The site on bacterial phosphoadenosine phosphosulfate reductase considered here posed a mixed chemical problem. Its helices set glutamates and a few basic residues beside aliphatic and aromatic side chains, so a binder had to cover nonpolar surface without burying charges that lacked a partner. Everything said here about binding was inferred from computed structures, and nothing was measured.

Target sequence: MSDMTLEKKIEATEAILLEVATSAAPGAVQVAWTGGKDSTVVLFIWRAVMAHGGRGSVRAINLDTGCKFTEIIAFRDRLAVEWDVDLTIARPNIVLKDYPLAVDPVSCCRELKVEPLQQAIRDQAATHLLTGIRRDEHPDRAGRKEFEVRTRPDHVMVNPILEWTEMDIWAFHSRFNLPFCELYERGYRSLGCQPCTTKPGEGAEERSGRDQAKERVMETLTSLGYF

Starting nanobody (VHH) sequence: EVQLVESGGGVVQPGGSLRLSCAASGFDIVRYDMYWYRQAAGIERELIASIKYDGSTNYVDSVKGRFTISRDNSENTMYLQMNSLRAEDTGLYYCASATALNTTYFNGFNYWGQGTLVTVSS

Predicted complex (target, then binder):
Amino acid sequence: MSDMTLEKKIEATEAILLEVATSAAPGAVQVAWTGGKDSTVVLFIWRAVMAHGGRGSVRAINLDTGCKFTEIIAFRDRLAVEWDVDLTIARPNIVLKDYPLAVDPVSCCRELKVEPLQQAIRDQAATHLLTGIRRDEHPDRAGRKEFEVRTRPDHVMVNPILEWTEMDIWAFHSRFNLPFCELYERGYRSLGCQPCTTKPGEGAEERSGRDQAKERVMETLTSLGYF
Amino acid sequence: EVQLVESGGGVVQPGGSLRLSCAASGFDIVRYDMYWYRQAAGIERELIASIKYDGSTNYVDSVKGRFTISRDNSENTMYLQMNSLRAEDTGLYYCASATALNTTYFNGFNYWGQGTLVTVSS
Repeated sequence: MSDMTLEKKIEATEAILLEVATSAAPGAVQVAWTGGKDSTVVLFIWRAVMAHGGRGSVRAINLDTGCKFTEIIAFRDRLAVEWDVDLTIARPNIVLKDYPLAVDPVSCCRELKVEPLQQAIRDQAATHLLTGIRRDEHPDRAGRKEFEVRTRPDHVMVNPILEWTEMDIWAFHSRFNLPFCELYERGYRSLGCQPCTTKPGEGAEERSGRDQAKERVMETLTSLGYF
Repeated sequence: EVQLVESGGGVVQPGGSLRLSCAASGFDIVRYDMYWYRQAAGIERELIASIKYDGSTNYVDSVKGRFTISRDNSENTMYLQMNSLRAEDTGLYYCASATALNTTYFNGFNYWGQGTLVTVSS
């Protein structure tokens, strides 16, 4: 799998998405679109699948924790208009003014990401959630599957680029001249919430700029309902 | 190695019939849109028939009612049944394949065959 050419990986990803398009109602599929490089690739390919089948506009959920970089928000809003995305912005129910950001990583991510995501899936009656996760991003993702049955609410999490590498993502962006957030040009390689994201050091792993306490509990966050 | 290989071309009299085949290897045609193109001498290739991954078909007017495109997923092969052939059907017949990504964003094709010659002469 990891030795496949980019062309074969693209074909495999399209096959997964065609299966979703034929098995699910078009309005019941949501892309978990962060505005990051990976989920933008998923959104782009899903747009092609939907357009080809004559199935209307694509739908996406964006988790807006209130802590995101303004550059990511601006990119999200601009591209959603350009690509005619039916965008749902999922926000936490808490007041951020006095919230202890990044103090307890599990509680912070549960309240700002997991709970709003679960609510958006319920509110949109989504049966399928397409994500941009990749197996090579984190050791805790080594056991992830292309299709994962989830609860609270019931849905299928679909991970169509699971076997792609960071290099594959950028090669795809280059080949299709895809837009991306300007922060990537300024040394960021992975973008999370602003208080929890820094630039990686030279030669560092892709996610080294993320809050490492949150990275160490990723499997716990996934079990709580995160992707 | 990915290949599309056409066969079944030949010489036939006006009013005759031929069945062209396009055998695919290295990928599964069931997930692809498949196409037949024709190229007469001195003319650019023209699309004549297509069959989408969902089974829907389209034909140009000049072949409607005379040509039938089909696929056999178990043999990984697409066909073109050509009936009531005319002199103007003479040409090199190519098959092509494309995914949703290529047709939507590049208006192009992933793979082409090398062609099979059909000659309709009295």

Residues are numbered sequentially along each chain, not by an antibody scheme. Each design was made from the current lead and compared with it. The first lead was the starting nanobody, which could not be placed reliably on the target.

## Design 1: D33K

With D33K in the binder's CDR1, predicted affinity decreased. The substitution reversed a charge, but neither version had a trustworthy pose, so no contact explained the loss. D33 was kept.

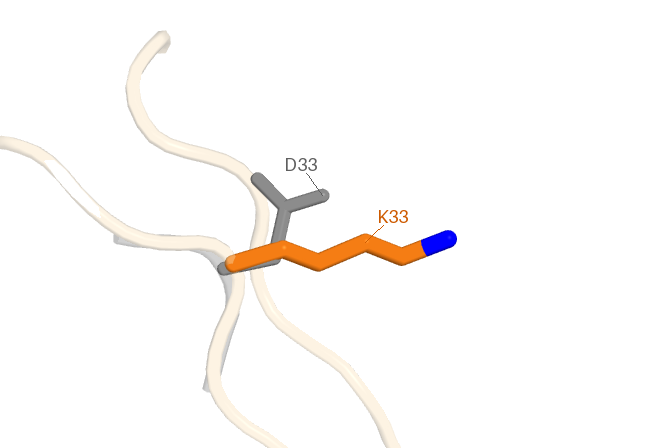
D33K with the old binder laid onto the new pose, the old side chain gray and the new one orange; target residues, blue elsewhere, are too distant to be drawn. Throughout, dashed lines are the polar contacts of just the one model drawn; a bond that most other predictions lack is treated as absent in the text.

## Design 2: Y53M and L101T

Y53M in CDR2 and L101T in CDR3 together underperformed in silico. An aromatic ring became a flexible thioether, and a leucine became smaller and more polar. Placement was uncertain before and after, leaving the cause open, and the pair was dropped.

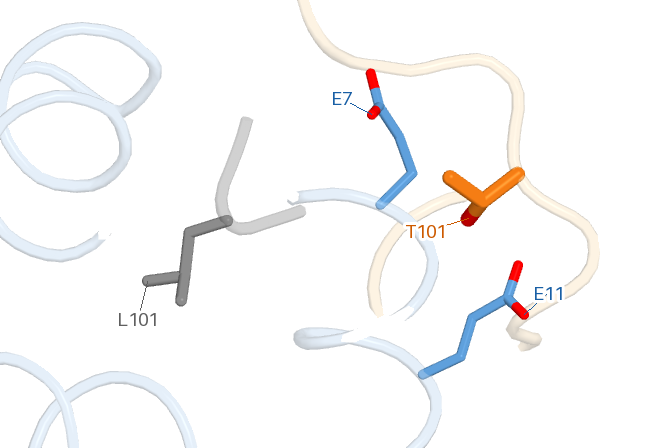
L101T near target E7 and E11, with the old binder laid onto the new pose.

## Design 3: A100Y and F106I

The CDR3 pair A100Y and F106I was computed to be unfavorable. It added a bulky ring at one position and removed one at another, without producing a dependable pose. Neither substitution could be blamed alone, and the current lead stood.

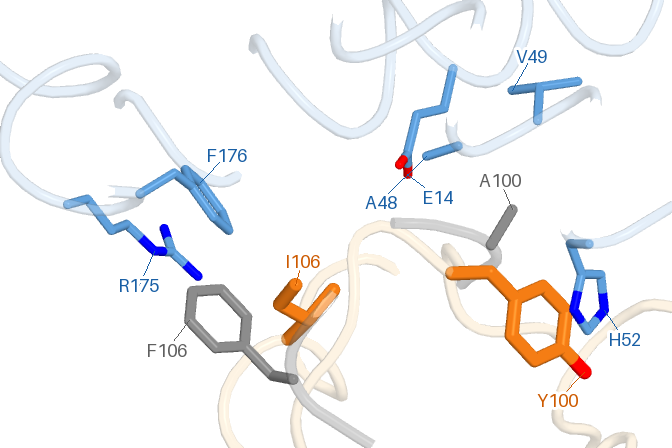
A100Y and F106I with target E14, A48, V49, H52, R175 and F176.

## Design 4: A100L and F106E

Combining A100L with F106E left computed binding about the same. CDR3 gained aliphatic bulk and exchanged a ring for a carboxylate, while its placement remained unresolved. The effects could have been negligible or could have cancelled, and neither substitution was adopted.

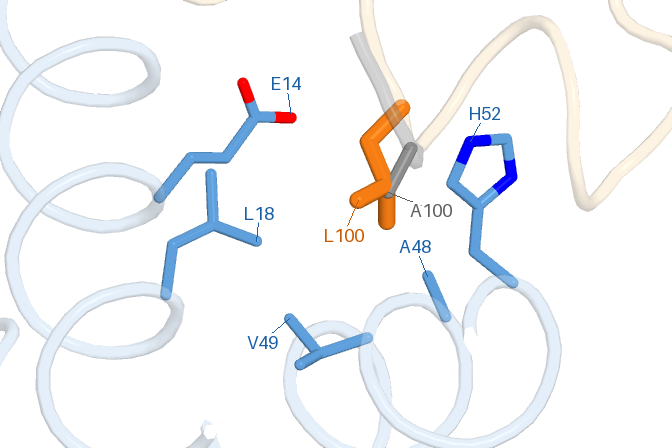
A100L with target E14, L18, A48, V49 and H52.

## Design 5: T99R and T104N

T99R and T104N were predicted to diminish binding. Two CDR3 threonines gave way to a long cation and a polar amide. Arginine might seem suited to a glutamate-rich site, but no credible pose emerged to show such a pairing. Both were set aside.

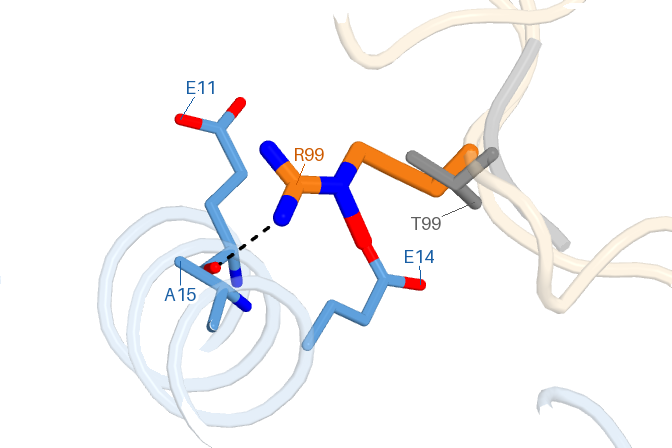
T99R with target E11, E14 and A15.

## Design 6: Y53L and L101S

Computed binding went down with Y53L and L101S, and the current lead was retained. There were again no reliable contacts to interpret. As in design 2, a small hydroxyl-bearing residue replaced binder L101, hinting that the leucine mattered, although both designs also altered Y53.

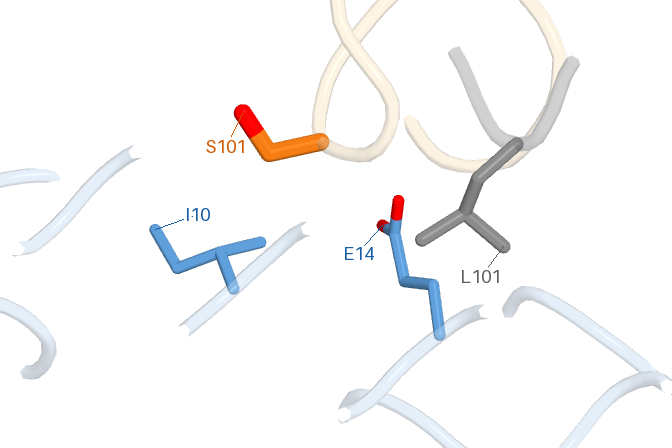
L101S near target I10 and E14, with the old binder laid onto the new pose.

## Design 7: T103E and Y105N

The design carrying T103E and Y105N underperformed in silico and was not pursued. Adding an acid to CDR3 against an acidic site could have been costly, as could losing an aromatic ring, but the pose was too uncertain to tell.

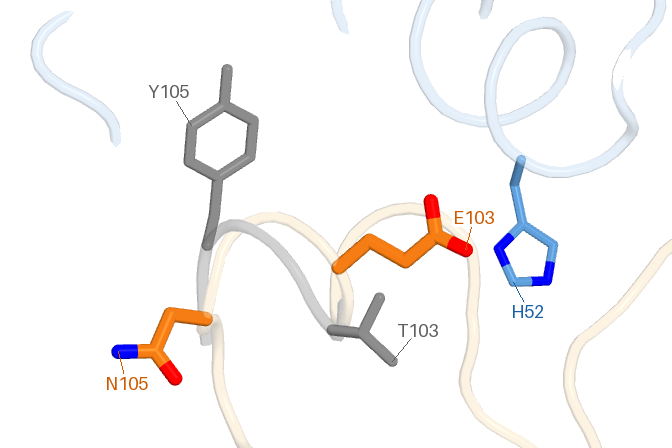
Y105N and T103E with target H52, the old binder laid onto the new pose.

## Design 8: A100V and T104M

With A100V and T104M, predicted affinity increased, and this design became the current lead. The previously unplaced nanobody now took a defined pose. Binder V100 made a backbone hydrogen bond to target E14 and rested against L18, A48 and H52, while binder M104 also covered target A48 and H52. The added nonpolar bulk probably suited this shared patch, though the two contributions could not be separated.

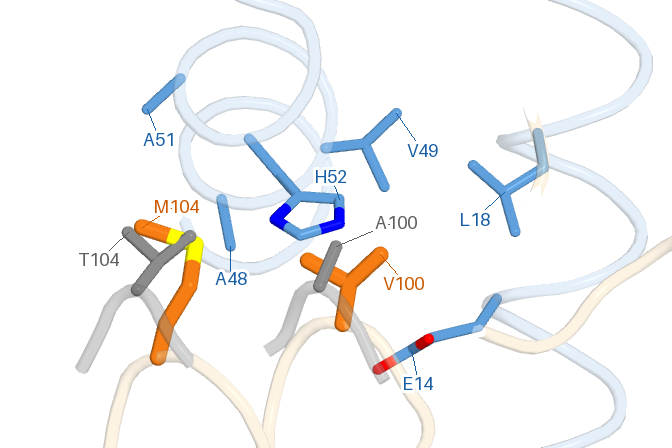
A100V and T104M with target E14, L18, A48, V49, A51 and H52.

## Design 9: T99F and F106E

T99F with F106E was computed to be strongly unfavorable. In the current lead, T99 lay against target E11 and E14, and F106 against target R175 and F176. The variant lost its defined pose and was discarded. A phenyl ring crowded between two carboxylates was a plausible cause, but the change at binder position 106 could also have contributed.

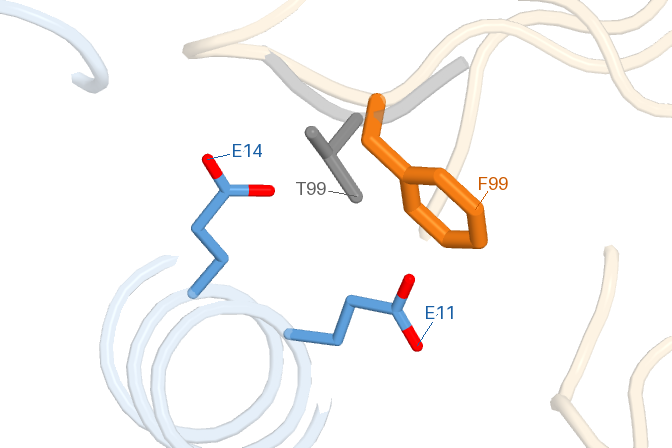
T99F with target E11 and E14.

## Design 10: R31Y

R31Y in CDR1 was predicted to boost binding and was carried forward. The arginine had contacted target A15, L18 and E19, forming a salt bridge with E19. Tyrosine still covered A15 and L18 and hydrogen-bonded to E19 instead. Its ring may have matched the nonpolar helix surface better while its hydroxyl satisfied the acid. The gain came even though target E11 lost its packing with binder T99 and its hydrogen bond with binder N110.

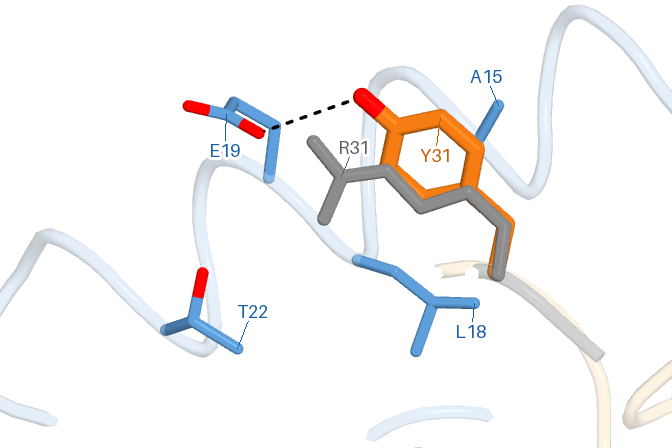
R31Y with target A15, L18, E19 and T22.

## Design 11: Y31A and M104S

Predicted affinity decreased sharply with Y31A and M104S. Binder A31 reached only target A15, giving up the contact with L18 and the hydrogen bond to E19. Binder S104 had no consistent partner where methionine had covered target A48 and H52, and binder Y111 lost its packing against target E11. Shortening both side chains apparently uncovered too much surface, so Y31 and M104 stayed.

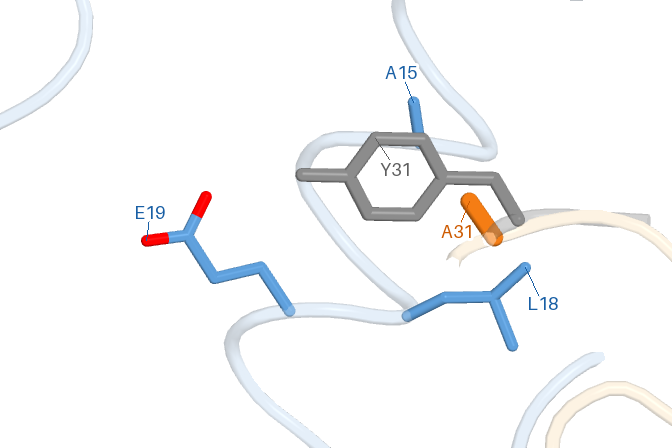
Y31A with target A15, L18 and E19.

## Design 12: V100Y

V100Y underperformed the current lead in silico by a wide margin. Tyrosine preserved the backbone hydrogen bond to target E14 and the contacts with A48 and H52, but lost L18. Binder M104 also came away from target A48 and H52, suggesting that the large ring displaced it. A new hydrogen bond from binder T99 to target E14 did not compensate, and valine was kept.

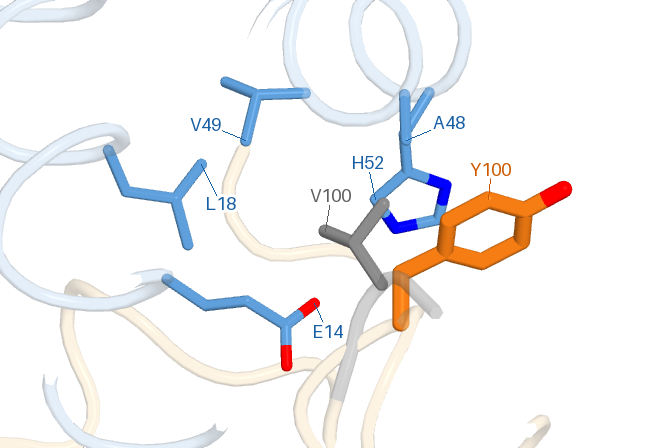
V100Y with target E14, L18, A48, V49 and H52.

## Design 13: V30R and N102K

Computed binding went up with V30R and N102K, making this the current lead. Neither original residue had a persistent target contact, nor did R30 in this model. Binder K102, however, formed a salt bridge with target E7, and binder T99 gained a hydrogen bond to target E14. Added positive charge plausibly complemented the acidic helix, although neither substitution was tested alone.

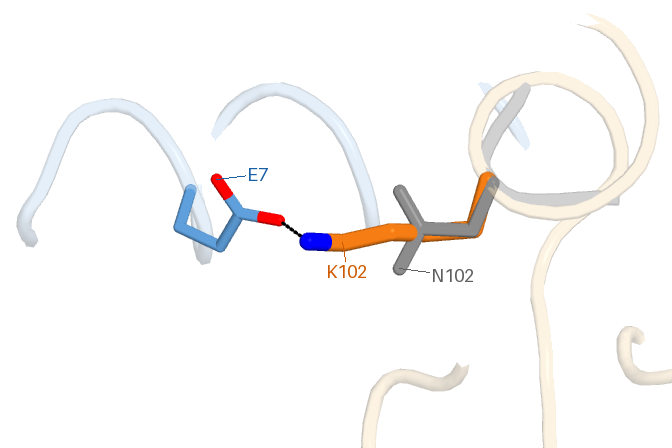
N102K with target E7.

## Design 14: L101N and N110R

L101N and N110R were predicted to diminish binding greatly and were not retained. Binder L101 had made a backbone hydrogen bond to target E14 and nestled against E14, I45, F172 and F176, whereas binder N110 only grazed target E7 and E11. The variant could no longer be placed with confidence. A polar amide in that largely hydrophobic setting seemed the likelier cause, consistent with designs 2 and 6, but the arginine could not be excluded.

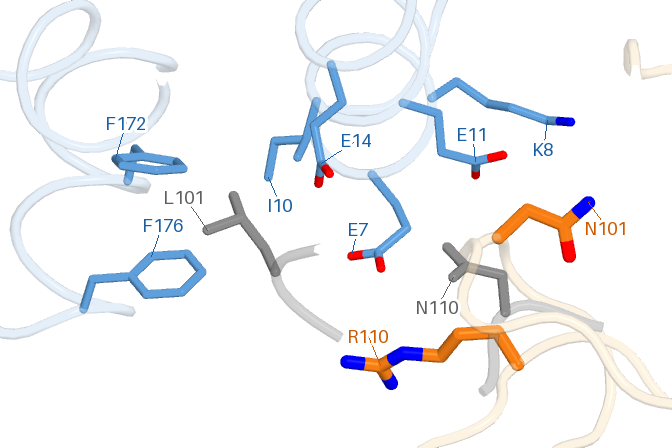
L101N and N110R with target E7, K8, I10, E11, E14, F172 and F176, the variant laid onto the earlier design's pose.

## Design 15: Y53T and F106E

Y53T with F106E outperformed the current lead in silico, and both were kept. Binder Y53 had leaned on target L18 and H52, which threonine only brushed. Binder E106 maintained the phenylalanine's contact with target F176 and replaced packing against R175 with a salt bridge.

Elsewhere, binder Y32 gained packing against target E11, and binder N110 a hydrogen bond to target E7. In exchange, binder L101 lost target I45, and binder K102 came near the like charge of target R175. The new salt bridge may have helped, but F106E had brought no gain with other partners in designs 4 and 9, so the credit belonged to the pair in this background.

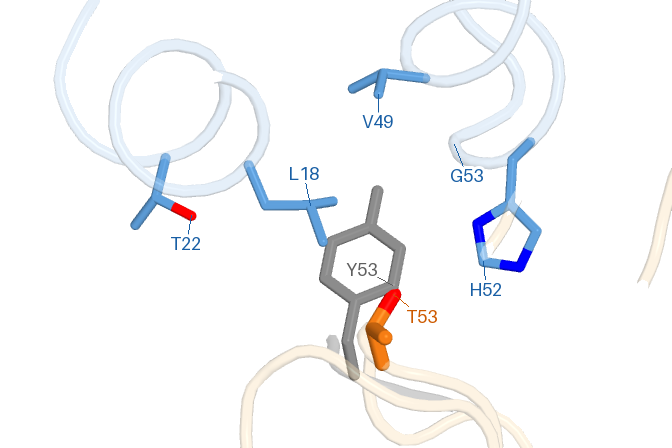
Y53T with target L18, T22, V49, H52 and G53.

## The best design and what the predictions favored

Design 15 was the best overall, with predicted binding far above that of the start. It carried V30R, R31Y, Y53T, A100V, N102K, T104M and F106E, and its interface was modelled with confidence.

Final sequence: EVQLVESGGGVVQPGGSLRLSCAASGFDIRYYDMYWYRQAAGIERELIASIKTDGSTNYVDSVKGRFTISRDNSENTMYLQMNSLRAEDTGLYYCASATVLKTMYENGFNYWGQGTLVTVSS

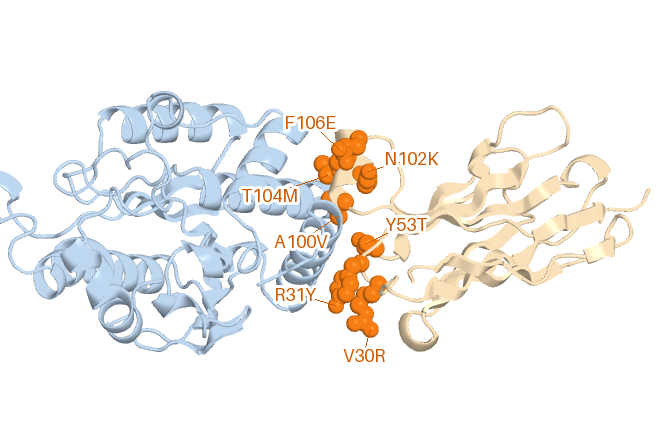
The whole final complex, with the target pale blue, the binder pale orange and side chains that differ from the start as orange spheres.

The predictions favored a nonpolar CDR3 core, with binder V100 and L101 held to target E14 by backbone hydrogen bonds. Position 100 was best served by a compact aliphatic residue, apparently leaving room for a long nonpolar side chain at 104 to share target A48 and H52. Binder L101 met target F172 and F176, and binder Y105 met target F44 and F176. In CDR1, tyrosine at 31 combined coverage of target A15 and L18 with a hydrogen bond to E19. Of these preferences, only those at 31 and 100 rested on single substitutions.

Around that core, the models favored complementary charges and hydrogen bonds. In the final complex, binder R30, K102 and E106 formed salt bridges with target E19, E7 and R175, respectively. Binder Y32, N110 and Y111 hydrogen-bonded to the target's E7, K8 and E11 cluster, while binder D33 and K52 engaged target H52.

The predictions argued most directly against tyrosine at binder position 100 and lysine at 33. Paired substitutions also cautioned against bulky residues at 99, small polar ones at 101, and truncation at 31 and 104. Positive charge was no general remedy for this acidic site: computed binding was best where charged residues found nearby partners and the nonpolar core stayed in place.